A leucine on one of the target's helices was the landmark of this site, a greasy side chain with serine, lysine and glutamate for neighbours and a loop close by. The target was a protein annotated as molybdopterin, from an Erysipelotrichaceae bacterium, and the binder was a nanobody, numbered here straight along its chain.

The target: MNKQVICIVCPKGCKVTVSKQDGVYTTTGNACIRGNVYGIQEATEPKRVLTTTVKINGASIPRCPVVSSAPILKDDLFKVISLLEAVELTAPVHINQVICANVLGSGIDMIAAKTMEKKHDL

The starting nanobody: EVQLVESGGGVVQPGGSLRLSCVASRIKIKKMLLAWYRQTPGNQRDWLATITSNDPPFYADSVKGRFTVSRDNAKNTVYLQMNSLRPEDTALYYCRDEVRNYWGQGTLVTVSS

Co-folded model of the target and the binder:
């Protein structure tokens, strides 16, 4: 089974052909090993690091940036974003603090991407 | 602190149905991200479903079509309706507050002929 993907790891934009023989994946058309790794993952089980924001109370800005602890299945990205809409934090929040653990049973956490200090001055 | 109490577990024959309840205290379930998990002996807790205030629930593939999550805000309770039960559904069932990381004590479901 052959599948073609465009490698987006660098500006070259290699057109990578991913093939499977005897349970082994191989690539052609990639200029480097990064194109090999990208092509196989994109053809079999595409994953993306998720970055977004969640609501936070008591900070100077009402949104806290969050990031996934590992790449999430592409098909799960919008589901995780939907879950995070229900999240409401209270400052302070520290960088790398776990915001939502094991999203959708994936073993992947959403963590704070930035420290959010408590607002003192009102 | 938040307390979650599961109930409704019991013994049922294959093909039968049960409804589990998760009653929350001190925080309204409308403001919670609640999920159901189960655990068989010697295994990790498996995610089953998550319910939010605004969107339809999400289900694990293993239970989709057989299990349904719902809530009753007036009773501060989330339900897990389990239909077409199989012996492999035998487990200790937990509800969890996904944001605050609180777990209930669990309720046992046994599916046996």
């Amino acid at each position: 089974m052959n599948k073609q993907v465009i490698c987006i790891v660098c500006p070259k934009g290699c057109k990578v052909t991913v093939s499977k023989q005897d349970g082994v994946y191989t690539t052609t058309g990639n200029a480097c090993i990064r194109g090999n790794v990208y092509g196989i993952q994109e053809a079999t089980e595409p994953k993306r690091v998720l970055t977004t924001t969640v609501k936070i109370n008591g900070a100077s800005i009402p949104r806290c940036p969050v990031v996934s602890s590992a790449p999430i299945l592409k098909d799960d990205l919008f589901k995780v974003i939907s879950l995070l809409e229900a999240v409401e934090l209270t400052a302070p929040v520290h960088i790398n603090q776990v915001i939502c653990a094991n999203v959708l049973g994936s073993g992947i956490d959403m963590i704070a991407a930035k420290t959010m200090e408590k607002k003192h001055d009102l | 602190e938040v307390q979650l109490v599961e109930s409704g577990g019991g013994v049922v024959q294959p093909g039968g149905s049960l409804r589990l309840s998760c009653v929350a205290s001190r925080i309204k379930i409308k403001k919670m991200l609640l999920a159901w998990y189960r655990q068989t002996p010697g295994n990790q807790r498996d995610w089953l479903a998550t319910i939010t205030s605004n969107d339809p629930p999400f289900y694990a593939d293993s239970v989709k079509g057989r299990f349904t999550v719902s809530r009753d805000n007036a009773k501060n309770t989330v339900y897990l309706q389990m239909n077409s039960l199989r012996p492999e559904d035998t487990a200790l069932y937990y509800c969890r507050d996904e944001v605050r990381n609180y777990w209930g004590q669990g309720t046992l479901v046994t599916v046996s002929s």

Nothing here was measured: the structures were modelled, and every effect on binding came from a computer's assessment of the modelled interface.

That leucine was L83. At the start, the binder's L33 in CDR1 and its T50, T52 and F58 in CDR2 all gathered around it. From the framework, Y37 hydrogen-bonded to the target's N102, and W47 lay against the target's L104 and G105. Each mutant was compared with the working design, the best so far.

We began with F58->Y in CDR2, and predicted binding was essentially unchanged. Both rings rested on the target's K79, L83 and L104, so the extra hydroxyl seemed tolerated but unrewarded. F58 stayed.

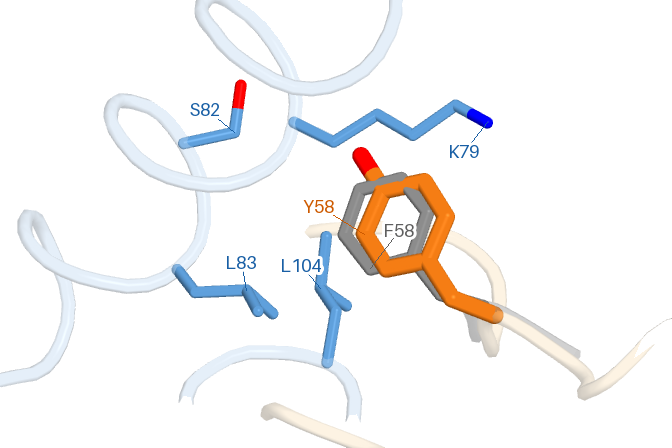
F58->Y beside target K79, L83 and L104, with the old side chain gray, the new one orange and the target blue. Here and below, any dashes link polar atoms that lie close in one sampled model; the description keeps to bonds found in a majority of the models.

Pairing L33->F in CDR1 with V99->L in CDR3 reduced predicted binding. L33 had leaned on the target's L83, while V99 had grazed its V87 and I99. Both swaps added bulk, so crowding was plausible, but the mutant could not be placed reliably.

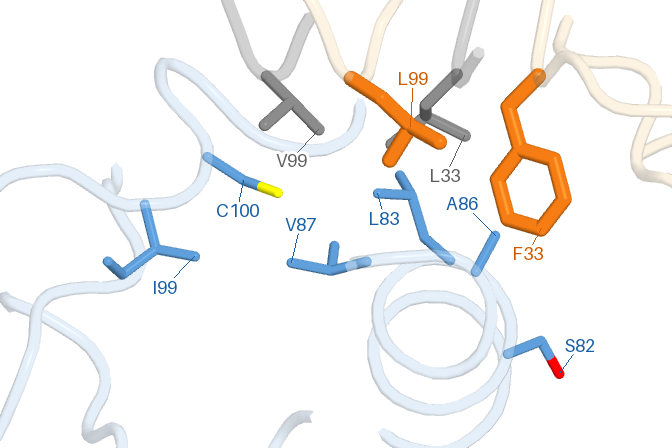
L33->F and V99->L near target L83, V87 and I99.

With L34->M, also in CDR1, predicted binding was reduced. L34 had no consistent contact with the target, and the mutant's position was uncertain, so contacts offered no explanation.

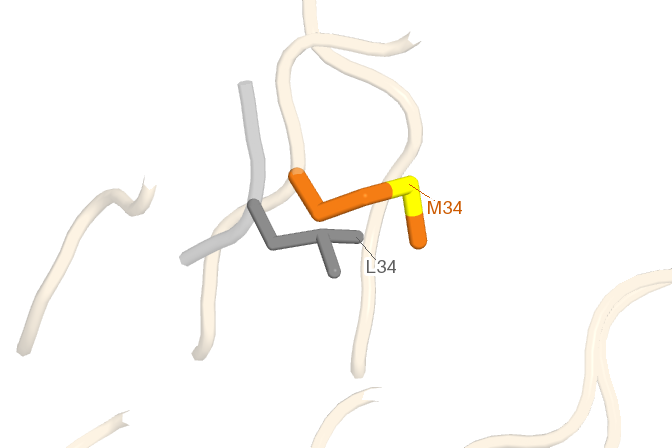
L34->M, with no target residue near enough to draw.

L33->W together with D55->N in CDR2 lowered predicted binding. D55 had hydrogen-bonded to the target's S82 while sitting near the like charge of its E85. An amide should have eased that repulsion, but it came with a much larger ring at 33, and no trustworthy model emerged to separate the effects.

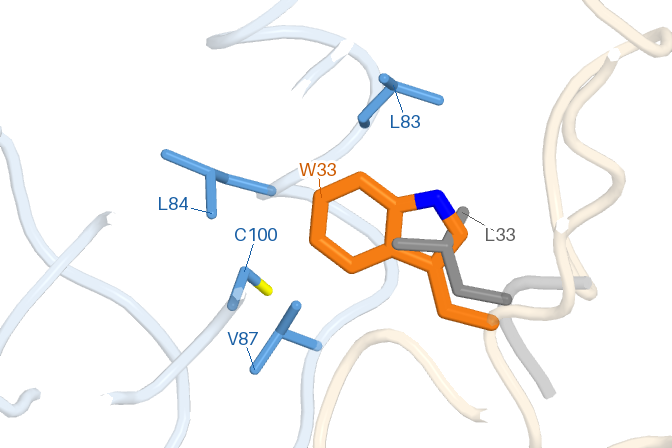
L33->W near target L83, L84 and V87.

For L33->F with D55->V, predicted binding was reduced again. Valine removed the charge, but also any side-chain means of bonding to the target's S82. With the arrangement unresolved, either swap could have been responsible.

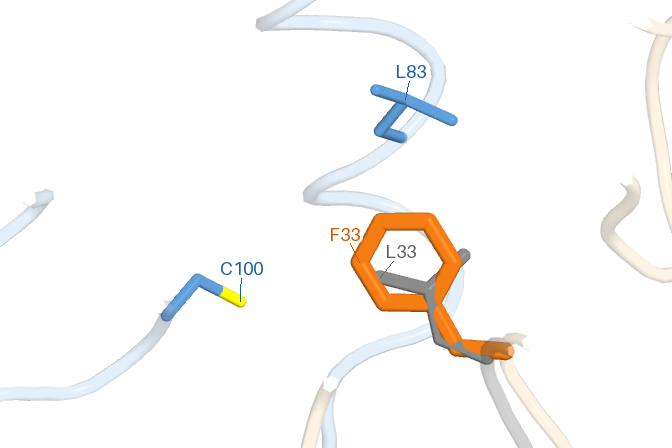
L33->F near target L83 and C100.

Next came F58->I with E98->Y in CDR3, and predicted binding fell. The binder gave up the flat ring that had covered the target's K79, L83 and L104, and gained one where E98 had only brushed target C100 and A101. No dependable new contacts could be read.

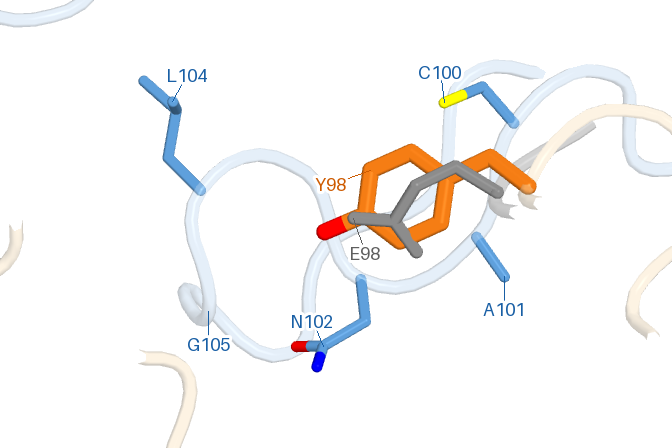
E98->Y, laid onto the earlier pose, near target C100, A101 and N102.

Combining L33->F with R96->Q in CDR3 reduced predicted binding and left the docking uncertain. R96 had been at the fringe of the target's A101 and N102. Every mutant with an aromatic at 33 had now lost ground, hinting at limited room beside target L83, although each had carried a second swap.

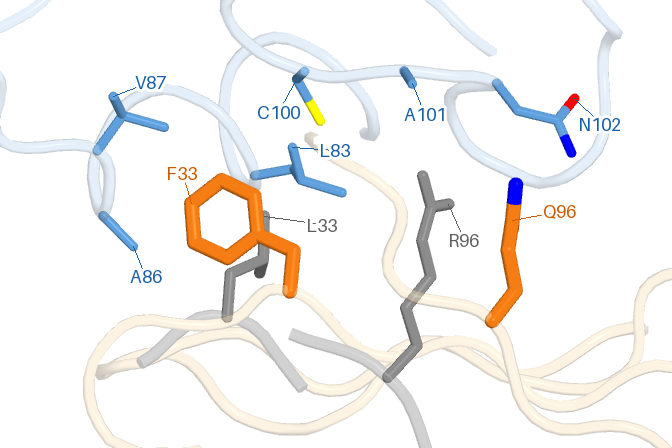
L33->F and R96->Q near target L83, A101 and N102.

The single swap P56->N in CDR2 improved predicted binding. Proline had made no lasting contact, whereas asparagine hydrogen-bonded to the target's S82, and the binder's D55 no longer sat close to target E85. A neutral amide apparently suited this polar edge of the helix, and removing proline may have let the loop relax. This became the working design.

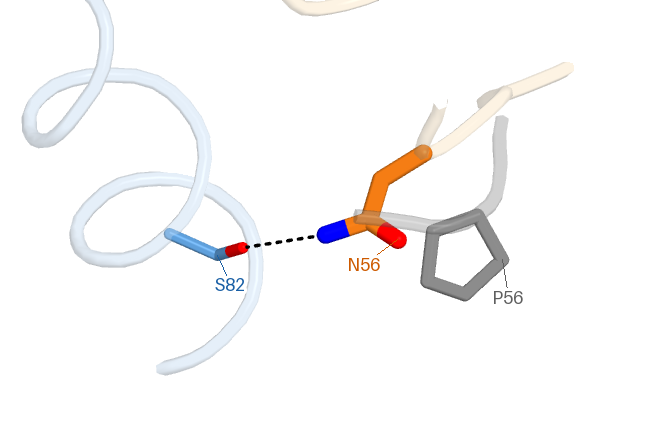
P56->N beside target S82.

T52->V in CDR2, with N101->D in CDR3, sharply reduced predicted binding. T52 now only skimmed the target's L83 and A86, and the binder's N101 had no regular partner. A hydroxyl was lost and a charge added, but without a credible pose, the contacts could not account for the drop.

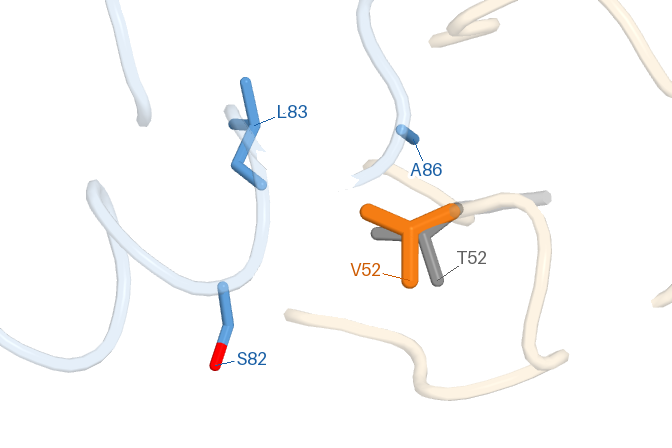
T52->V near target S82, L83 and A86.

Then came L33->N with E98->D, and predicted binding was greatly improved. N33 still rested against the target's L83, but also hydrogen-bonded to its backbone, something leucine's side chain could not do. Where E98 had lightly touched the target's loop, D98 made a backbone-to-backbone hydrogen bond with target A101. Elsewhere, the binder's N54 bonded to target E85, and its V99 settled against target C100. The smaller polar residues seemed to allow a closer fit, though this mutant alone could not divide the credit. Both swaps joined N56 in the working design.

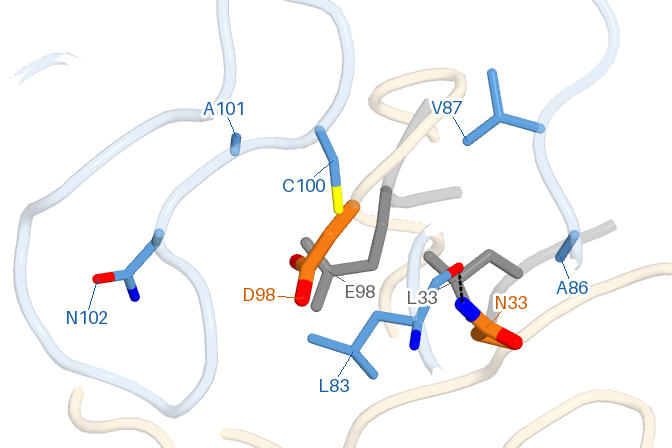
L33->N and E98->D near target L83, C100 and A101.

With N33->A and N101->D, predicted binding was much reduced. The nanobody docked differently, with A33 against the target's V98 in place of L83, while the binder's D101 still found no steady partner. Losing the amide's bond may have released the old arrangement, though the new charge could also have contributed.

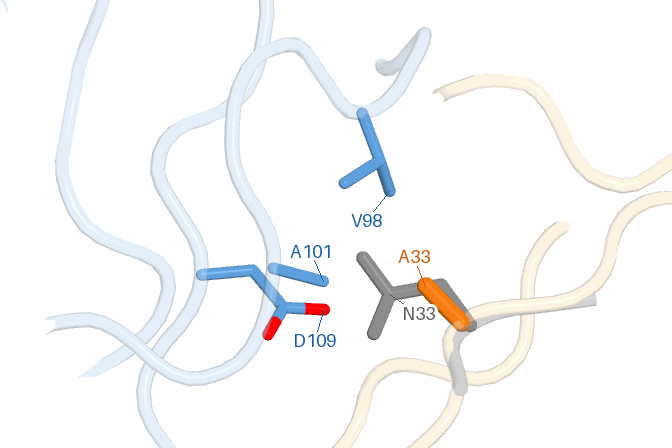
N33->A near target V98, A101 and D109, with the old binder laid onto the new pose.

T52->V on its own caused a large reduction in predicted binding. Threonine had only grazed the target's S82 and L83; valine pressed against L83, but the binder's N54 lost its bond to target E85. The two side chains are nearly the same size, so the hydroxyl perhaps helped hold CDR2 in shape. More greasy contact did not compensate.

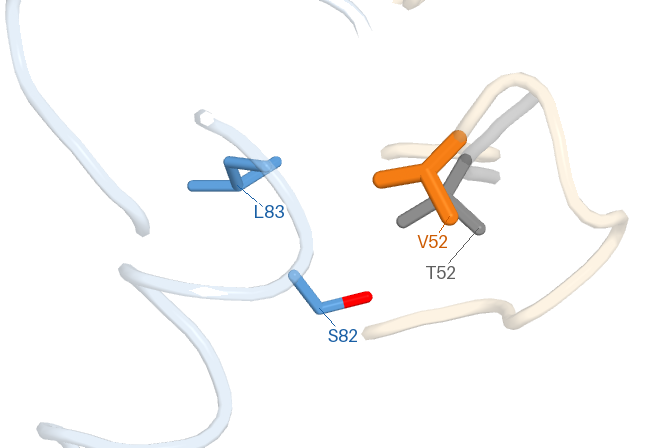
T52->V beside target S82 and L83.

S53->T and N54->R, neighbours in CDR2, together reduced predicted binding. Position 53 kept its faint contact with target A86, and arginine replaced the hydrogen bond to target E85 with a salt bridge. That sounded attractive, but the binder's F58, D98 and V99 lost their respective contacts with target S82, A101 and C100. Accommodating the longer side chain may have shifted the nanobody, although the threonine could not be excluded.

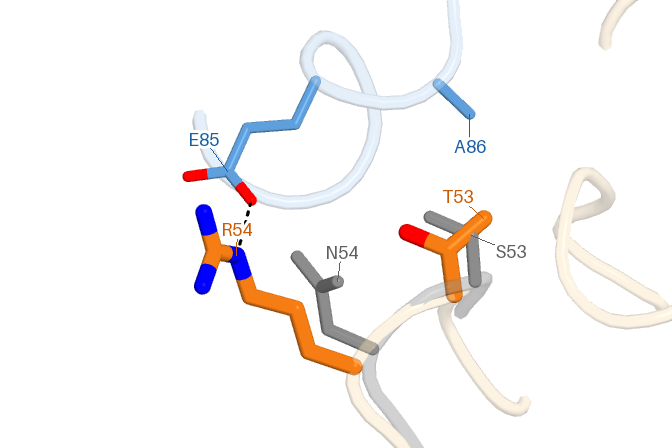
S53->T and N54->R near target E85 and A86.

Putting N33->A together with T52->V also reduced predicted binding. Alanine hardly reached the target's L83 and A86, while valine lay against its S82 and L83. The binder's N33, N54 and D98 hydrogen bonds all disappeared, as did the contact of F58 with target L83. New contacts from the binder's T50, R96 and V99 may explain why the loss was milder than with T52->V alone.

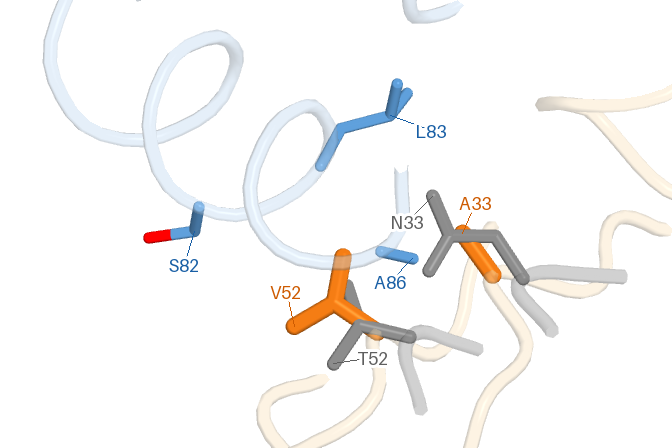
N33->A and T52->V near target S82, L83 and A86.

When T52->V was paired with D98->E, predicted binding dropped steeply. Valine met the target's S82, and glutamate lay against its L83, with the backbone bond to A101 gone. The binder's Y37 switched from target N102 to the backbone of G105, its N54 let go of E85, and its F58 left L83, suggesting that the whole interface had slipped.

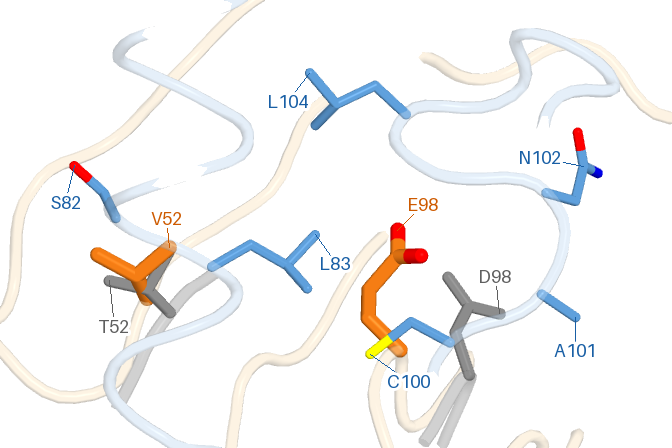
T52->V and D98->E near target S82, L83 and A101.

D98->E alone greatly reduced predicted binding. The charge was the same, just one methylene farther out, yet the backbone bond to target A101 vanished and glutamate merely brushed target C100 and L104. The binder's R96 bonded to the A101 backbone instead, Y37 again moved to target G105, and W47 and F58 each lost a contact. Since the original bond joined two backbones, aspartate probably helped indirectly, by letting CDR3 sit properly against the loop.

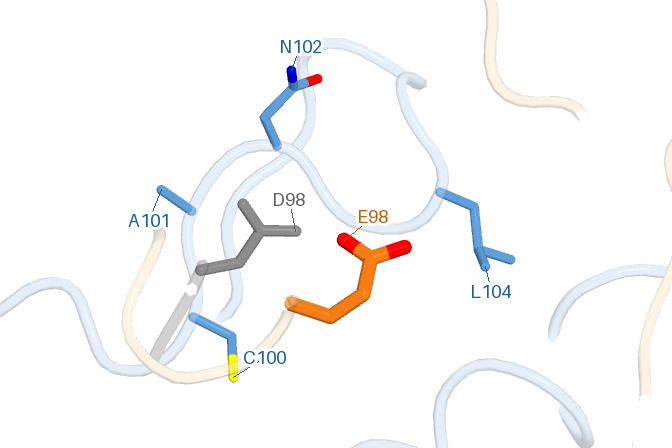
D98->E beside target C100, A101, N102 and L104.

For N33->A alone, predicted binding was far lower, and no convincing pose remained. Alanine could neither bond to the backbone of target L83 nor offer as much surface to its side chain. Small size was apparently not enough at this position.

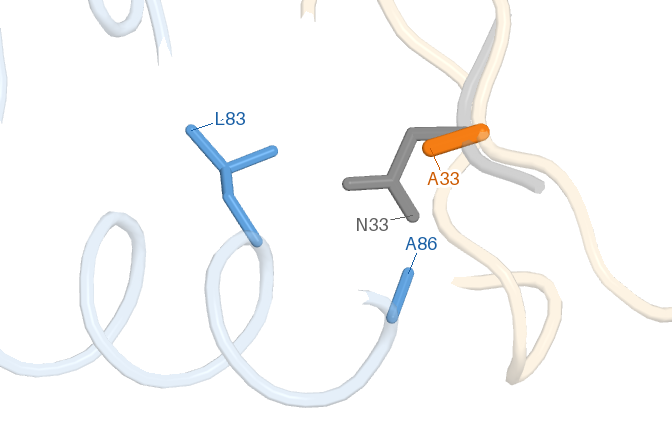
N33->A, laid onto the earlier pose, near target L83 and A86.

The best design overall therefore carried L33->N, P56->N and E98->D. Its predicted binding was greatly improved over the start, although the modelled interface was only moderately confident.

Its sequence: EVQLVESGGGVVQPGGSLRLSCVASRIKIKKMNLAWYRQTPGNQRDWLATITSNDNPFYADSVKGRFTVSRDNAKNTVYLQMNSLRPEDTALYYCRDDVRNYWGQGTLVTVSS

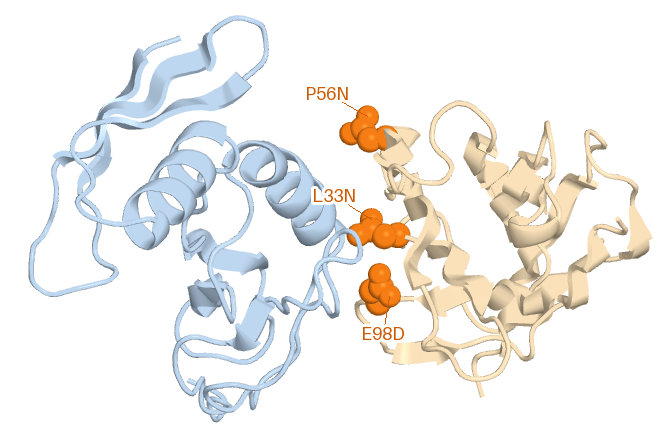
The final complex, with the target pale blue, the binder pale orange and the changed side chains as orange spheres.

So what did this target want? The predictions favored a hydrophobic centre ringed by well-placed hydrogen bonds. The binder's F58 provided an aromatic face for target K79, L83 and L104, with tyrosine doing about as well, while the framework's W47 and Y37 met target L104, G105 and N102. Along the helix, the predictions favored neutral amides: N33 for the backbone of target L83, N54 for E85 and N56 for S82, with threonine retained at binder position 52. Against the loop, they favored the short D98, its backbone paired with target A101, and V99 resting on target V87 and C100.

The clearest things to avoid were alanine at binder position 33, valine at 52, glutamate at 98 and methionine at 34. Aromatics at 33, arginine at 54 and aspartate at 101 also fared poorly, though only ever alongside other swaps. In these models, an extra hydrophobic contact or a salt bridge did not pay when the surrounding hydrogen bonds were lost.